How can a nanobody grip a site made of helix, strand and loop, where small nonpolar side chains lie among polar groups that water already satisfies? That is the problem posed by the GST N-terminal domain-containing protein from Oceanospirillaceae. All structures here are modelled, so every effect on binding is a prediction, not a measurement.

Target sequence: MKYALYYYDSCPFCQRVLRVLPNVNVPVEKRNVAQHAHFRNEQYAATHRTTVPCLLIEDGDQQQWMFESADIIRYLQTL

Starting nanobody: EVQLVESGGGLVQAGGSLRLSCAASGFTFSDYIDYWYRQAPGKQRVVVASIKSDGNIYYSNSVKGRFTISRDNAKNTVYLQMNSLKPEDTAVYYCARAEVLRNVIKIHWGQGTQVTVSS

Computed backbone of the complex, before any changes:
């Protein structure tokens, strides 16, 4: 299982997720879409959405993209 | 069980054309995204083109103007028309479909079809 969070620093909902990350028992890669356009592009290419926060969950070849900070936090706290 | 079956790959000379097909079955959601990805040797799998169930289309900059994605809803089949092919288009091309449920998008993959463009 690999985890990546798509976010930008000034987004209040992103900050809610970021504050939870220190207590999450698995590594979560941080992908700042404001600083790196290729992260923004890969999110849009896969989801046709630009909204953040967005959590990418990878298990081998399987990908799942999860939106909404509350759902993301709830999921991360189950890990 | 969901299934994606690609066809139409092969060997073609530079400047030529190929048409890829992907037949989907077993999917139940009406909100979905169909994709063509490609993976060149030693590189990551990347989106080439996608078409959402509402008709919204994305193309990567490397294929824009040369490739066309389309869908036949009656046959549940997505196509990639590849024109003006270049050696750098050589890759395994994967069909994929994402089922969209509220806040979650899950991607399912086909087995892939080889496209080789010779100079």
């Amino acid at each position: 299982m690999k985890y990546a969070l798509y976010y930008y620093d000034s987004c209040p909902f992103c900050q809610r997720v970021l504050r939870v990350l220190p207590n999450v028992n698995v590594p979560v890669e941080k992908r700042n879409v404001a600083q790196h356009a290729h992260f923004r592009n890969e999110q849009y290419a896969a989801t046709h959405r630009t909204t953040v926060p967005c959590l990418l969950i990878e298990d081998g070849d399987q990908q799942q993209w999860m939106f909404e900070s509350a759902d993301i936090i709830r999921y991360l706290q189950t890990l | 069980e969901v299934q994606l079956v690609e066809s139409g790959g092969g060997l073609v000379q530079a400047g030529g054309s190929l048409r890829l097909s992907c037949a989907a079955s077993g999917f139940t959601f009406s909100d979905y995204i169909d994709y063509w990805y490609r993976q060149a040797p030693g590189k990551q799998r990347v989106v080439v083109a996608s078409i959402k169930s509402d008709g919204n289309i994305y193309y990567s900059n490397s294929v824009k103007g040369r490739f066309t994605i389309s869908r036949d809803n009656a046959k549940n089949t997505v196509y990639l028309q590849m024109n003006s092919l270049k050696p750098e288009d050589t890759a395994v091309y994967y069909c994929a479909r994402a089922e969209v449920l509220r806040n979650v998008i899950k991607i399912h993959w086909g087995q892939g079809t080889q496209v080789t463009v010779s100079s």

Numbering is sequential along each chain, not by an antibody scheme. Each trial edits the reference, the best binder so far, beginning with the starting nanobody. CDR1, CDR2 and CDR3 are the binder's variable loops.

## Trial 1

Q: What follows from threonine in place of Ile33 in CDR1 and glutamine in place of Lys106 in CDR3?

A: The predicted effect is negative. In the reference, Ile33 rests against target Thr47 and His48, and Lys106 against target Gln64. The variant has no reliable pose, so lost nonpolar packing at position 33 is only a possible cause.

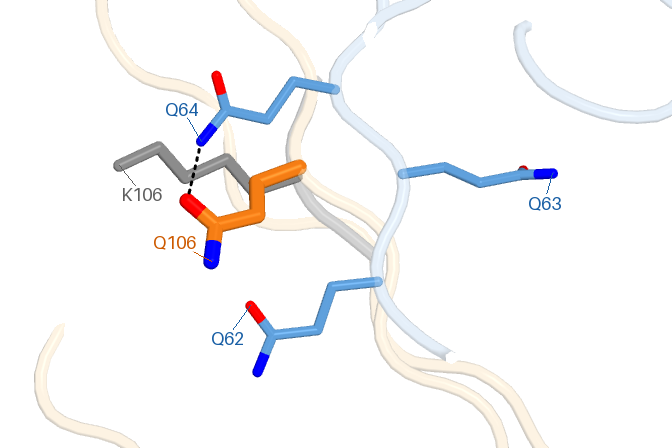
Glutamine in place of Lys106 near target Gln62, Gln63 and Gln64, with the old side chain gray, the new orange and the target's residues blue. Only one of the repeated predictions is pictured each time, with dashes for its possible hydrogen bonds; a bond that most other predictions lack is treated as absent in the text.

## Trial 2

Q: How does the binder fare with methionine in place of Lys52 in CDR2 and tyrosine in place of Val104 in CDR3?

A: The pair is predicted to be neutral and is not kept. Methionine lies against target His48 as lysine did, suggesting that this contact needs no charge. Tyr104 retains valine's contact with target Gln64 but not Met66, and binder Asn103 loses its packing against target Phe67 and Glu68.

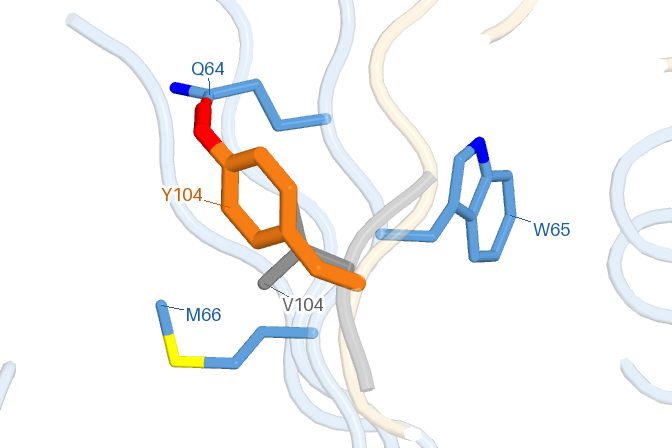
Tyrosine in place of Val104, with target Gln64, Trp65 and Met66.

## Trial 3

Q: What about threonine in place of both Ile57 in CDR2 and Ile105 in CDR3?

A: The variant ranks far better and becomes the reference. Position 57 only grazes the target either way. Ile105 lay against target Thr47 and Phe67 and paired its backbone with target Trp65; Thr105 instead meets target Gln64.

Binder Arg102 gains a salt bridge to target Asp71, binder Ser50 gains a hydrogen bond to the backbone of target Ala45, and binder Asn103 shifts its packing to target Met66. The smaller, more polar threonine may let CDR3 reseat, though neither edit is tested alone.

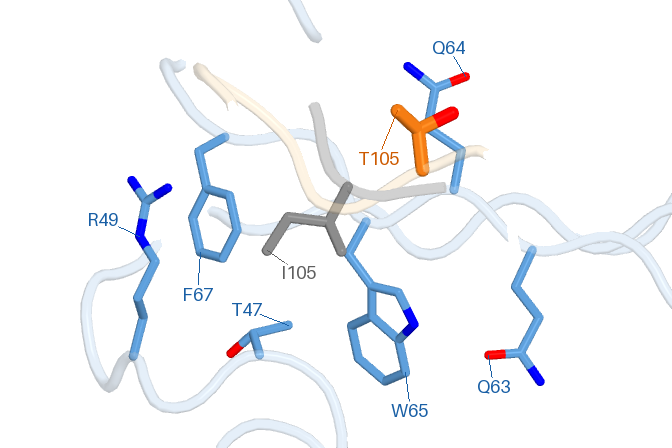
Threonine in place of Ile105, with target Thr47, Gln64, Trp65 and Phe67.

## Trial 4

Q: What happens with lysine in place of Tyr58 in CDR2 and arginine in place of Leu101 in CDR3?

A: This design is predicted to bind much more weakly. Tyr58 covers Tyr44 and Ala45 on the target helix, while Leu101 only brushes target Arg49. Losing the ring or bringing like charges together could hurt, but the variant's placement is too uncertain to tell.

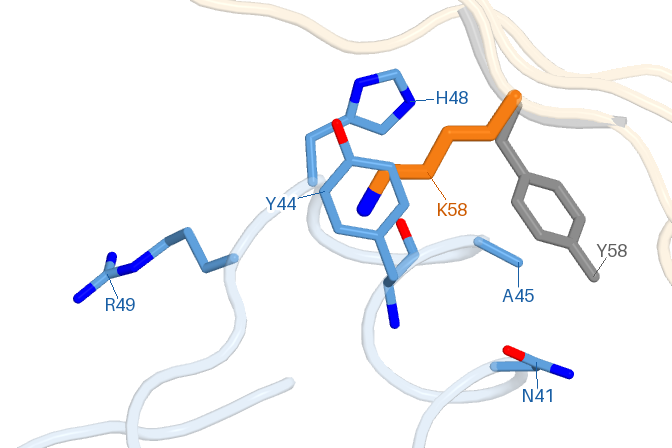
Lysine in place of Tyr58, overlaid on the reference pose near target Tyr44 and Ala45.

## Trial 5

Q: And if lysine in place of Tyr58 comes with phenylalanine in place of Lys52?

A: The predicted effect is again strongly negative. No dependable pose shows whether phenylalanine keeps Lys52's contact with target His48. Lys58 is common to both setbacks, suggesting that it is a poor substitute for a flat ring against the helix.

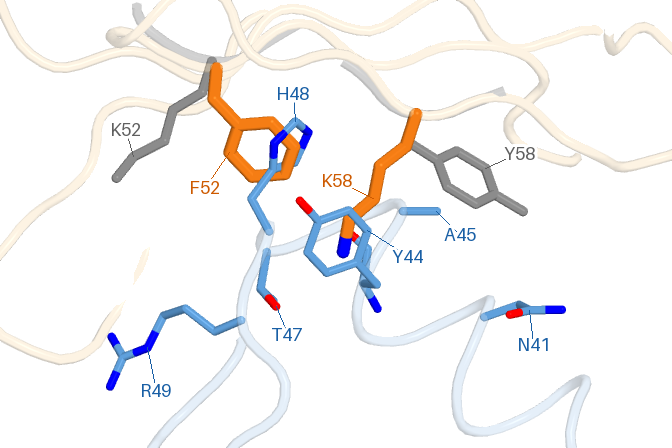
Lysine in place of Tyr58 and phenylalanine in place of Lys52, overlaid on the reference pose near target Tyr44, Ala45 and His48.

## Trial 6

Q: What comes of phenylalanine in place of Tyr35 in CDR1 and arginine in place of Lys106?

A: The design ranks far worse. Tyr35 touches target Ala46 and hydrogen-bonds to its backbone, whereas Lys106 now scarcely reaches the target. Phenylalanine lacks the hydroxyl for that bond, a plausible cause, although the variant cannot be placed reliably.

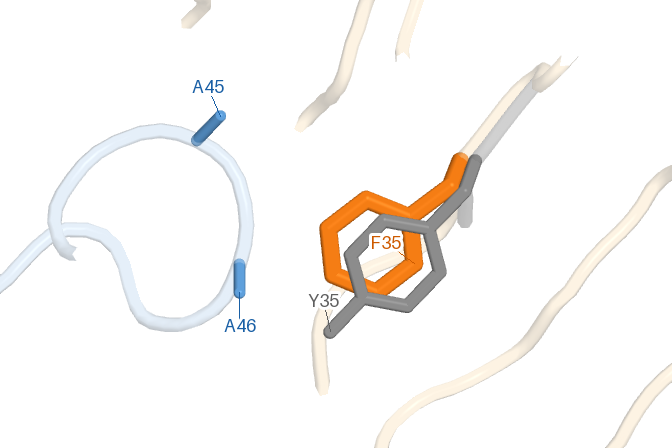
Phenylalanine in place of Tyr35, with target Ala45 and Ala46.

## Trial 7

Q: How do aspartate in place of Asn56 in CDR2 and glycine in place of Leu101 perform?

A: They are predicted to be beneficial, and both are carried forward. Asn56 only skimmed target His48; Asp56 settles against it and hydrogen-bonds to both it and target Tyr44. A carboxylate is a good acceptor for these side chains. Gly101 adds a backbone hydrogen bond to target Arg49, perhaps because glycine lets the loop bend more freely.

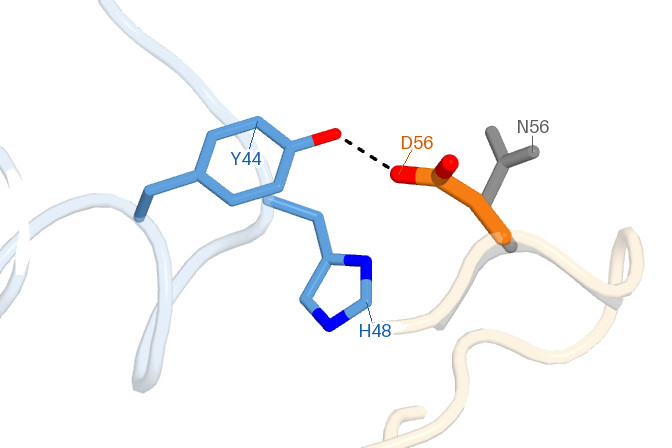
Aspartate in place of Asn56, with target Tyr44 and His48.

## Trial 8

Q: Within CDR3, what is the effect of glycine in place of Arg102 and phenylalanine in place of Asn103?

A: The variant is predicted to bind far more weakly. Position 102 loses its salt bridge to target Asp71 and its backbone bond to target Arg49. Phe103 still meets target Met66 but lacks asparagine's bond to the backbone of target Phe67. Binder Val104 and Thr105 also lose packing, so the loop seems to loosen.

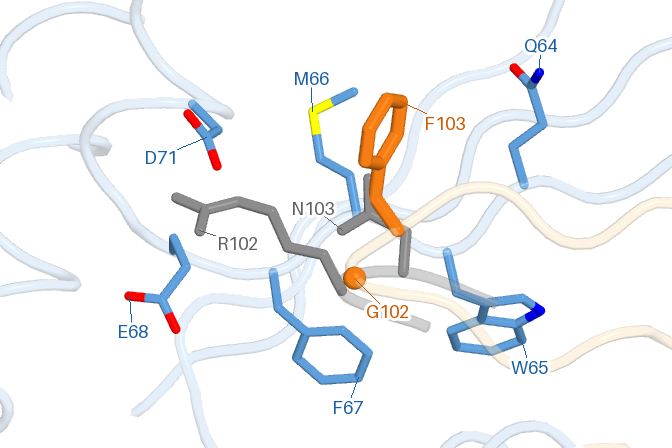
Glycine in place of Arg102 and phenylalanine in place of Asn103, with target Met66, Phe67 and Asp71.

## Trial 9

Q: What results from glutamine in place of Tyr35 and leucine in place of Arg102?

A: The pair is predicted to be strongly deleterious. Gln35 keeps the hydrogen bond to target Ala46 without the ring's packing. Leu102 keeps the backbone bond to target Arg49 but cannot form a salt bridge. A new bond from binder Asn103 to target Asp71 apparently does not make up for these losses.

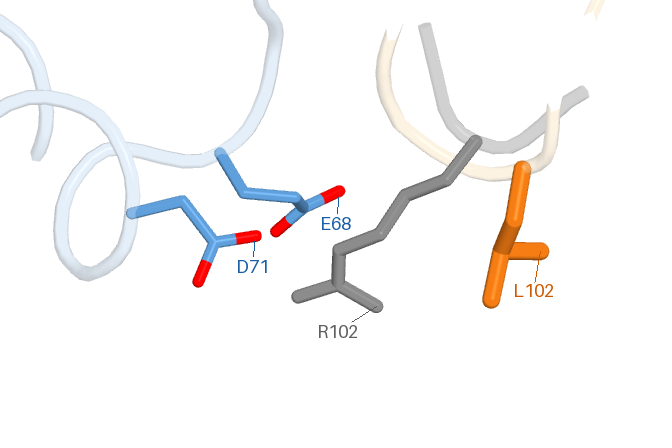
Leucine in place of Arg102, with target Glu68 and Asp71.

## Trial 10

Q: What do isoleucine in place of Lys106 and serine in place of Ile107 do for CDR3?

A: The design is predicted to bind more tightly and becomes the reference. Lys106 hardly touched target Gln63; Ile106 lies against it and pairs with its backbone. Ser107 gives up isoleucine's packing against target Gln62 and Gln63, and binder Val104 and Thr105 shed some packing too. Isoleucine's preference for extended strands may favor the new pairing enough to outweigh this.

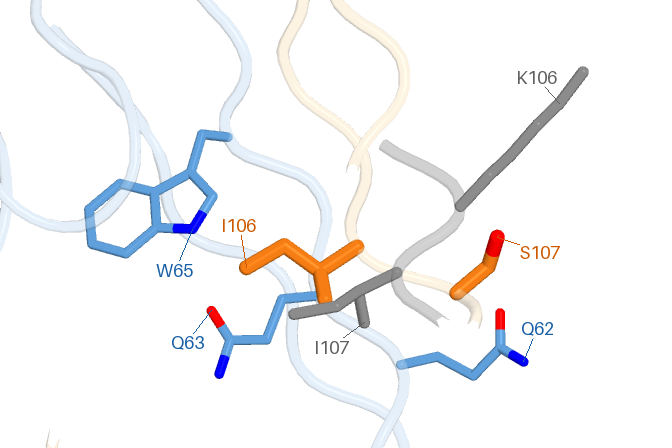
Isoleucine in place of Lys106 and serine in place of Ile107 near target Gln62, Gln63 and Trp65, with the earlier binder overlaid on the variant's pose.

## Trial 11

Q: What about aspartate in place of Ser30 in CDR1 and arginine in place of Tyr58?

A: The variant ranks about the same, so the reference stands. Neither residue at position 30 makes steady contact. Arg58 preserves the packing against target Tyr44 and Ala45 and takes over binder Asp56's bond to that tyrosine, while the nearby binder backbone bonds to target Asn41. Arginine's flat guanidinium group may mimic a ring in a way lysine cannot.

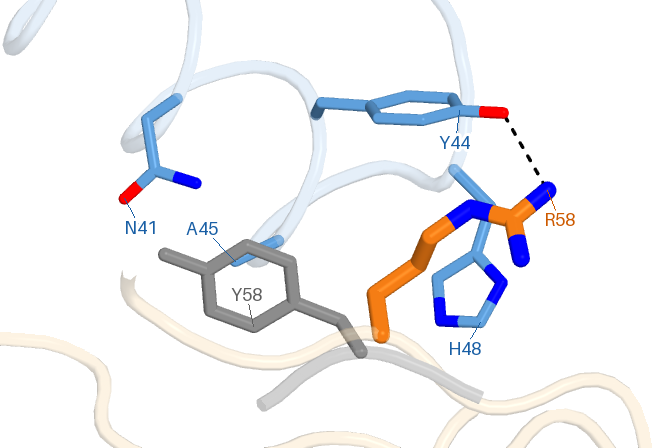
Arginine in place of Tyr58, with target Asn41, Tyr44, Ala45 and His48.

## Trial 12

Q: How does leucine in place of Ser50 in CDR2 combine with methionine in place of Ser107?

A: The predicted effect is strongly negative. Ser50 hydrogen-bonds to target His48 and the backbone of target Ala45, while Ser107 merely grazes target Gln62. Leucine removes the hydroxyl and adds bulk, which seems the likelier problem, but no trustworthy pose confirms it.

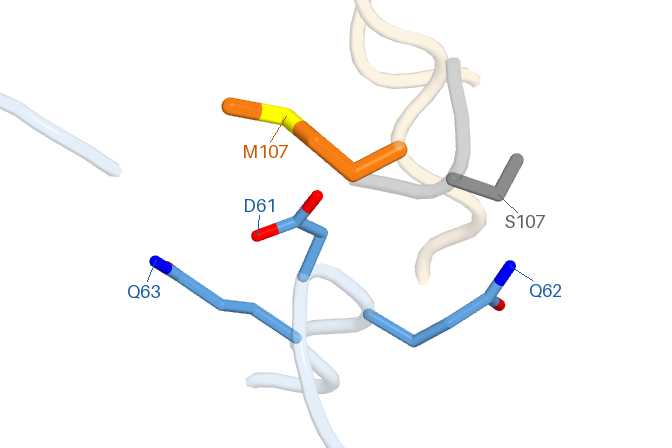
Methionine in place of Ser107, overlaid on the reference pose near target Asp61, Gln62 and Gln63.

## Trial 13

Q: What if leucine in place of Ser50 accompanies isoleucine in place of Tyr35?

A: This too ranks far worse. Neither new side chain can replace the hydrogen bonds to the target backbone at Ala45 and Ala46. The model finds no convincing arrangement, consistent with a lost hold on the helix.

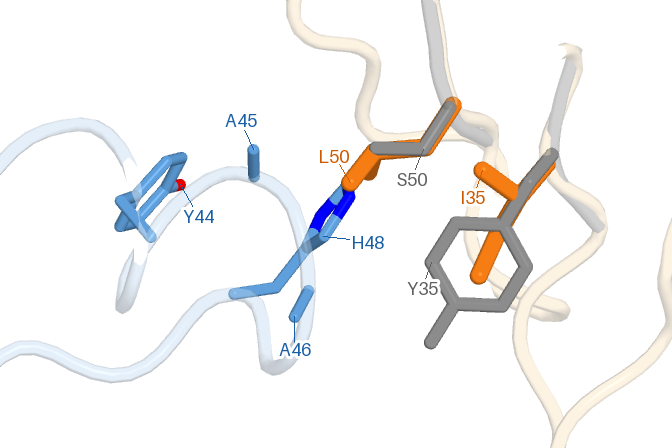
Leucine in place of Ser50 and isoleucine in place of Tyr35, overlaid on the reference pose near target Ala45, Ala46 and His48.

## Trial 14

Q: How do valine in place of Ser50 and phenylalanine in place of Ser107 fare?

A: They are predicted to be strongly deleterious. Valine is smaller than leucine but equally unable to bond to target Ala45 or His48. With the pose unresolved, a penalty from the large ring near target Gln62 also remains possible.

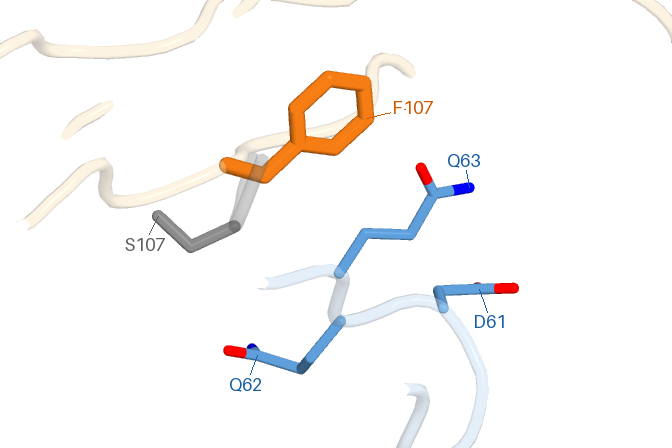
Phenylalanine in place of Ser107, overlaid on the reference pose near target Asp61, Gln62 and Gln63.

## Trial 15

Q: What follows from leucine in place of Asn103 and tyrosine in place of Ile106?

A: The variant is predicted to bind much more weakly. Leu103 stays against target Met66 but drops the bond to target Phe67, and binder Arg102 loses its backbone bond to target Arg49. Tyr106 keeps isoleucine's contacts with target Gln63. These modest changes do not readily explain so large an effect.

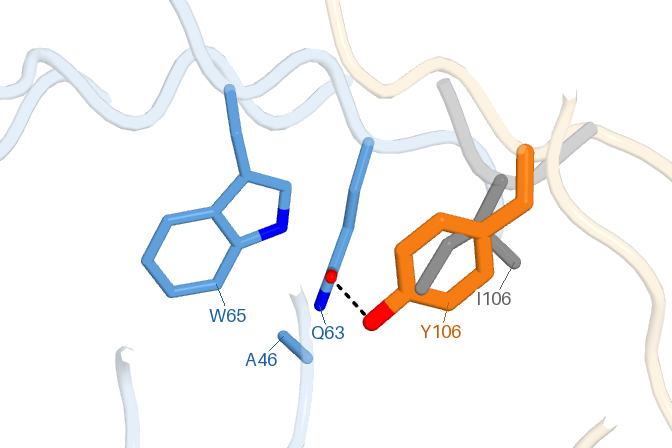
Tyrosine in place of Ile106, with target Ala46, Gln63 and Trp65.

## Trial 16

Q: What happens with tryptophan in place of Tyr35 and serine in place of Tyr58?

A: The design ranks far worse. The two tyrosines together cover target Tyr44, Ala45 and Ala46. Tryptophan may be too bulky for its spot and serine too short, though the variant has no reliable pose to check.

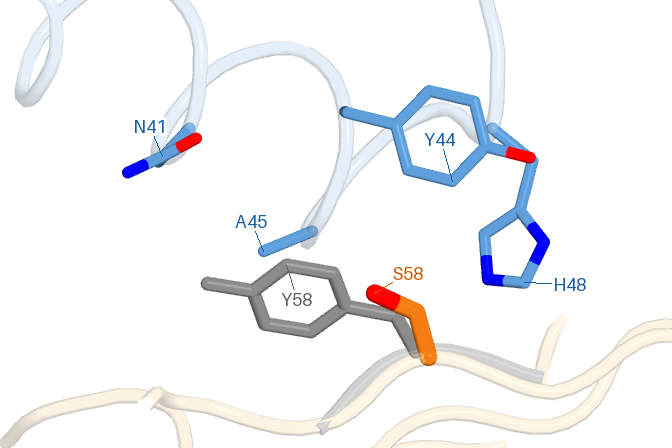
Serine in place of Tyr58, overlaid on the reference pose near target Tyr44 and Ala45.

## Trial 17

Q: What is the effect of serine in place of Lys52 and phenylalanine in place of Asn103?

A: It is predicted to be neutral, and neither edit is kept. Ser52 still meets target His48. Phe103 lies against target Gln64 as well as Met66, perhaps offsetting the lost bonds to target Phe67 and Arg49. This tolerance points toward Arg102's removal as the main problem in trial 8, although the reference has since changed.

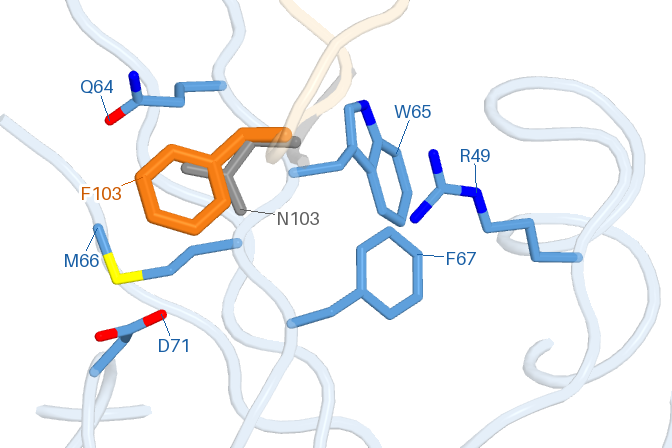
Phenylalanine in place of Asn103, with target Gln64, Met66 and Phe67.

## Trial 18

Q: And serine in place of Thr57 with isoleucine in place of Asn103?

A: The variant ranks about level with the reference, which stays. Position 57 remains marginal, and Ile103 trades the bond to target Phe67 for contact with target Gln64, as phenylalanine did. Since two nonpolar residues are accepted here, Tyr106 becomes the likelier culprit in trial 15.

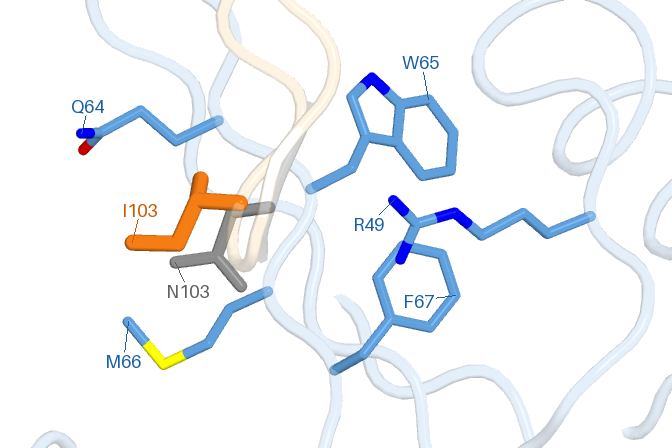
Isoleucine in place of Asn103, with target Gln64, Met66 and Phe67.

## Trial 19

Q: What comes of arginine in place of Tyr35 and tyrosine in place of Ser107?

A: The predicted effect is strongly negative. Arg35 touches target Ala46 but loses the hydrogen bond to its backbone, while Tyr107, like serine, only brushes target Gln62. The contacts suggest position 35 as the cause without isolating it.

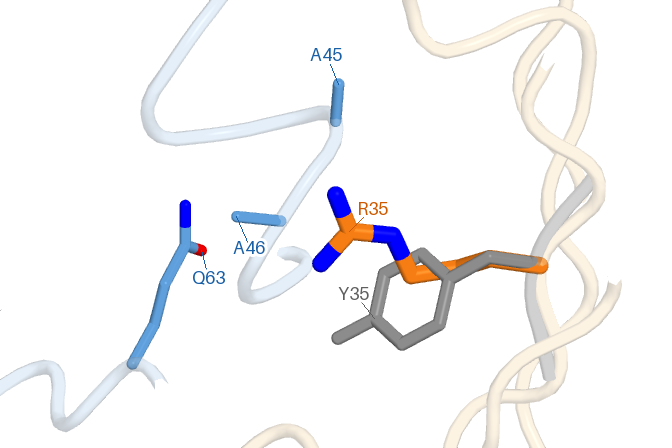
Arginine in place of Tyr35, with target Ala45, Ala46 and Gln63.

## What this target wants

The best design is that of trial 10, which ranks far better than the start. It carries Asp56, Thr57, Gly101, Thr105, Ile106 and Ser107, and its interface is modelled with confidence.

Final sequence: EVQLVESGGGLVQAGGSLRLSCAASGFTFSDYIDYWYRQAPGKQRVVVASIKSDGDTYYSNSVKGRFTISRDNAKNTVYLQMNSLKPEDTAVYYCARAEVGRNVTISHWGQGTQVTVSS

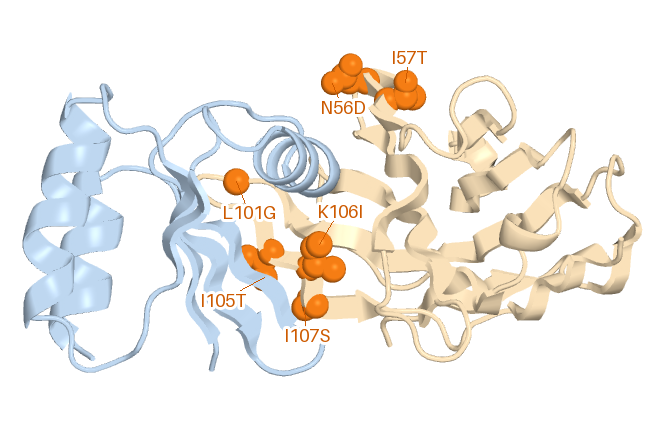
The final complex, with the target pale blue, the binder pale orange and side chains that differ from the start as orange spheres.

Because edits come in pairs, preferences at single positions are inferences. Along the target's stretch from Tyr44 to His48, the predictions favor a binder with Tyr35 for both ring and hydroxyl, a small hydrogen-bonding Ser50, an acceptor such as Asp56, and a flat group at position 58, either tyrosine or arginine. Binder position 52 is more permissive.

In CDR3, they favor flexible Gly101, positive Arg102 opposite target Asp71, small polar Thr105, and Val104 and Ile106 pairing backbones with target Trp65 and Gln63. Binder position 103 accepts asparagine, phenylalanine or isoleucine. The predictions argue against replacing Tyr35 or Arg102, against nonpolar bulk at position 50, against lysine or serine at 58 and, less certainly, against tyrosine at 106.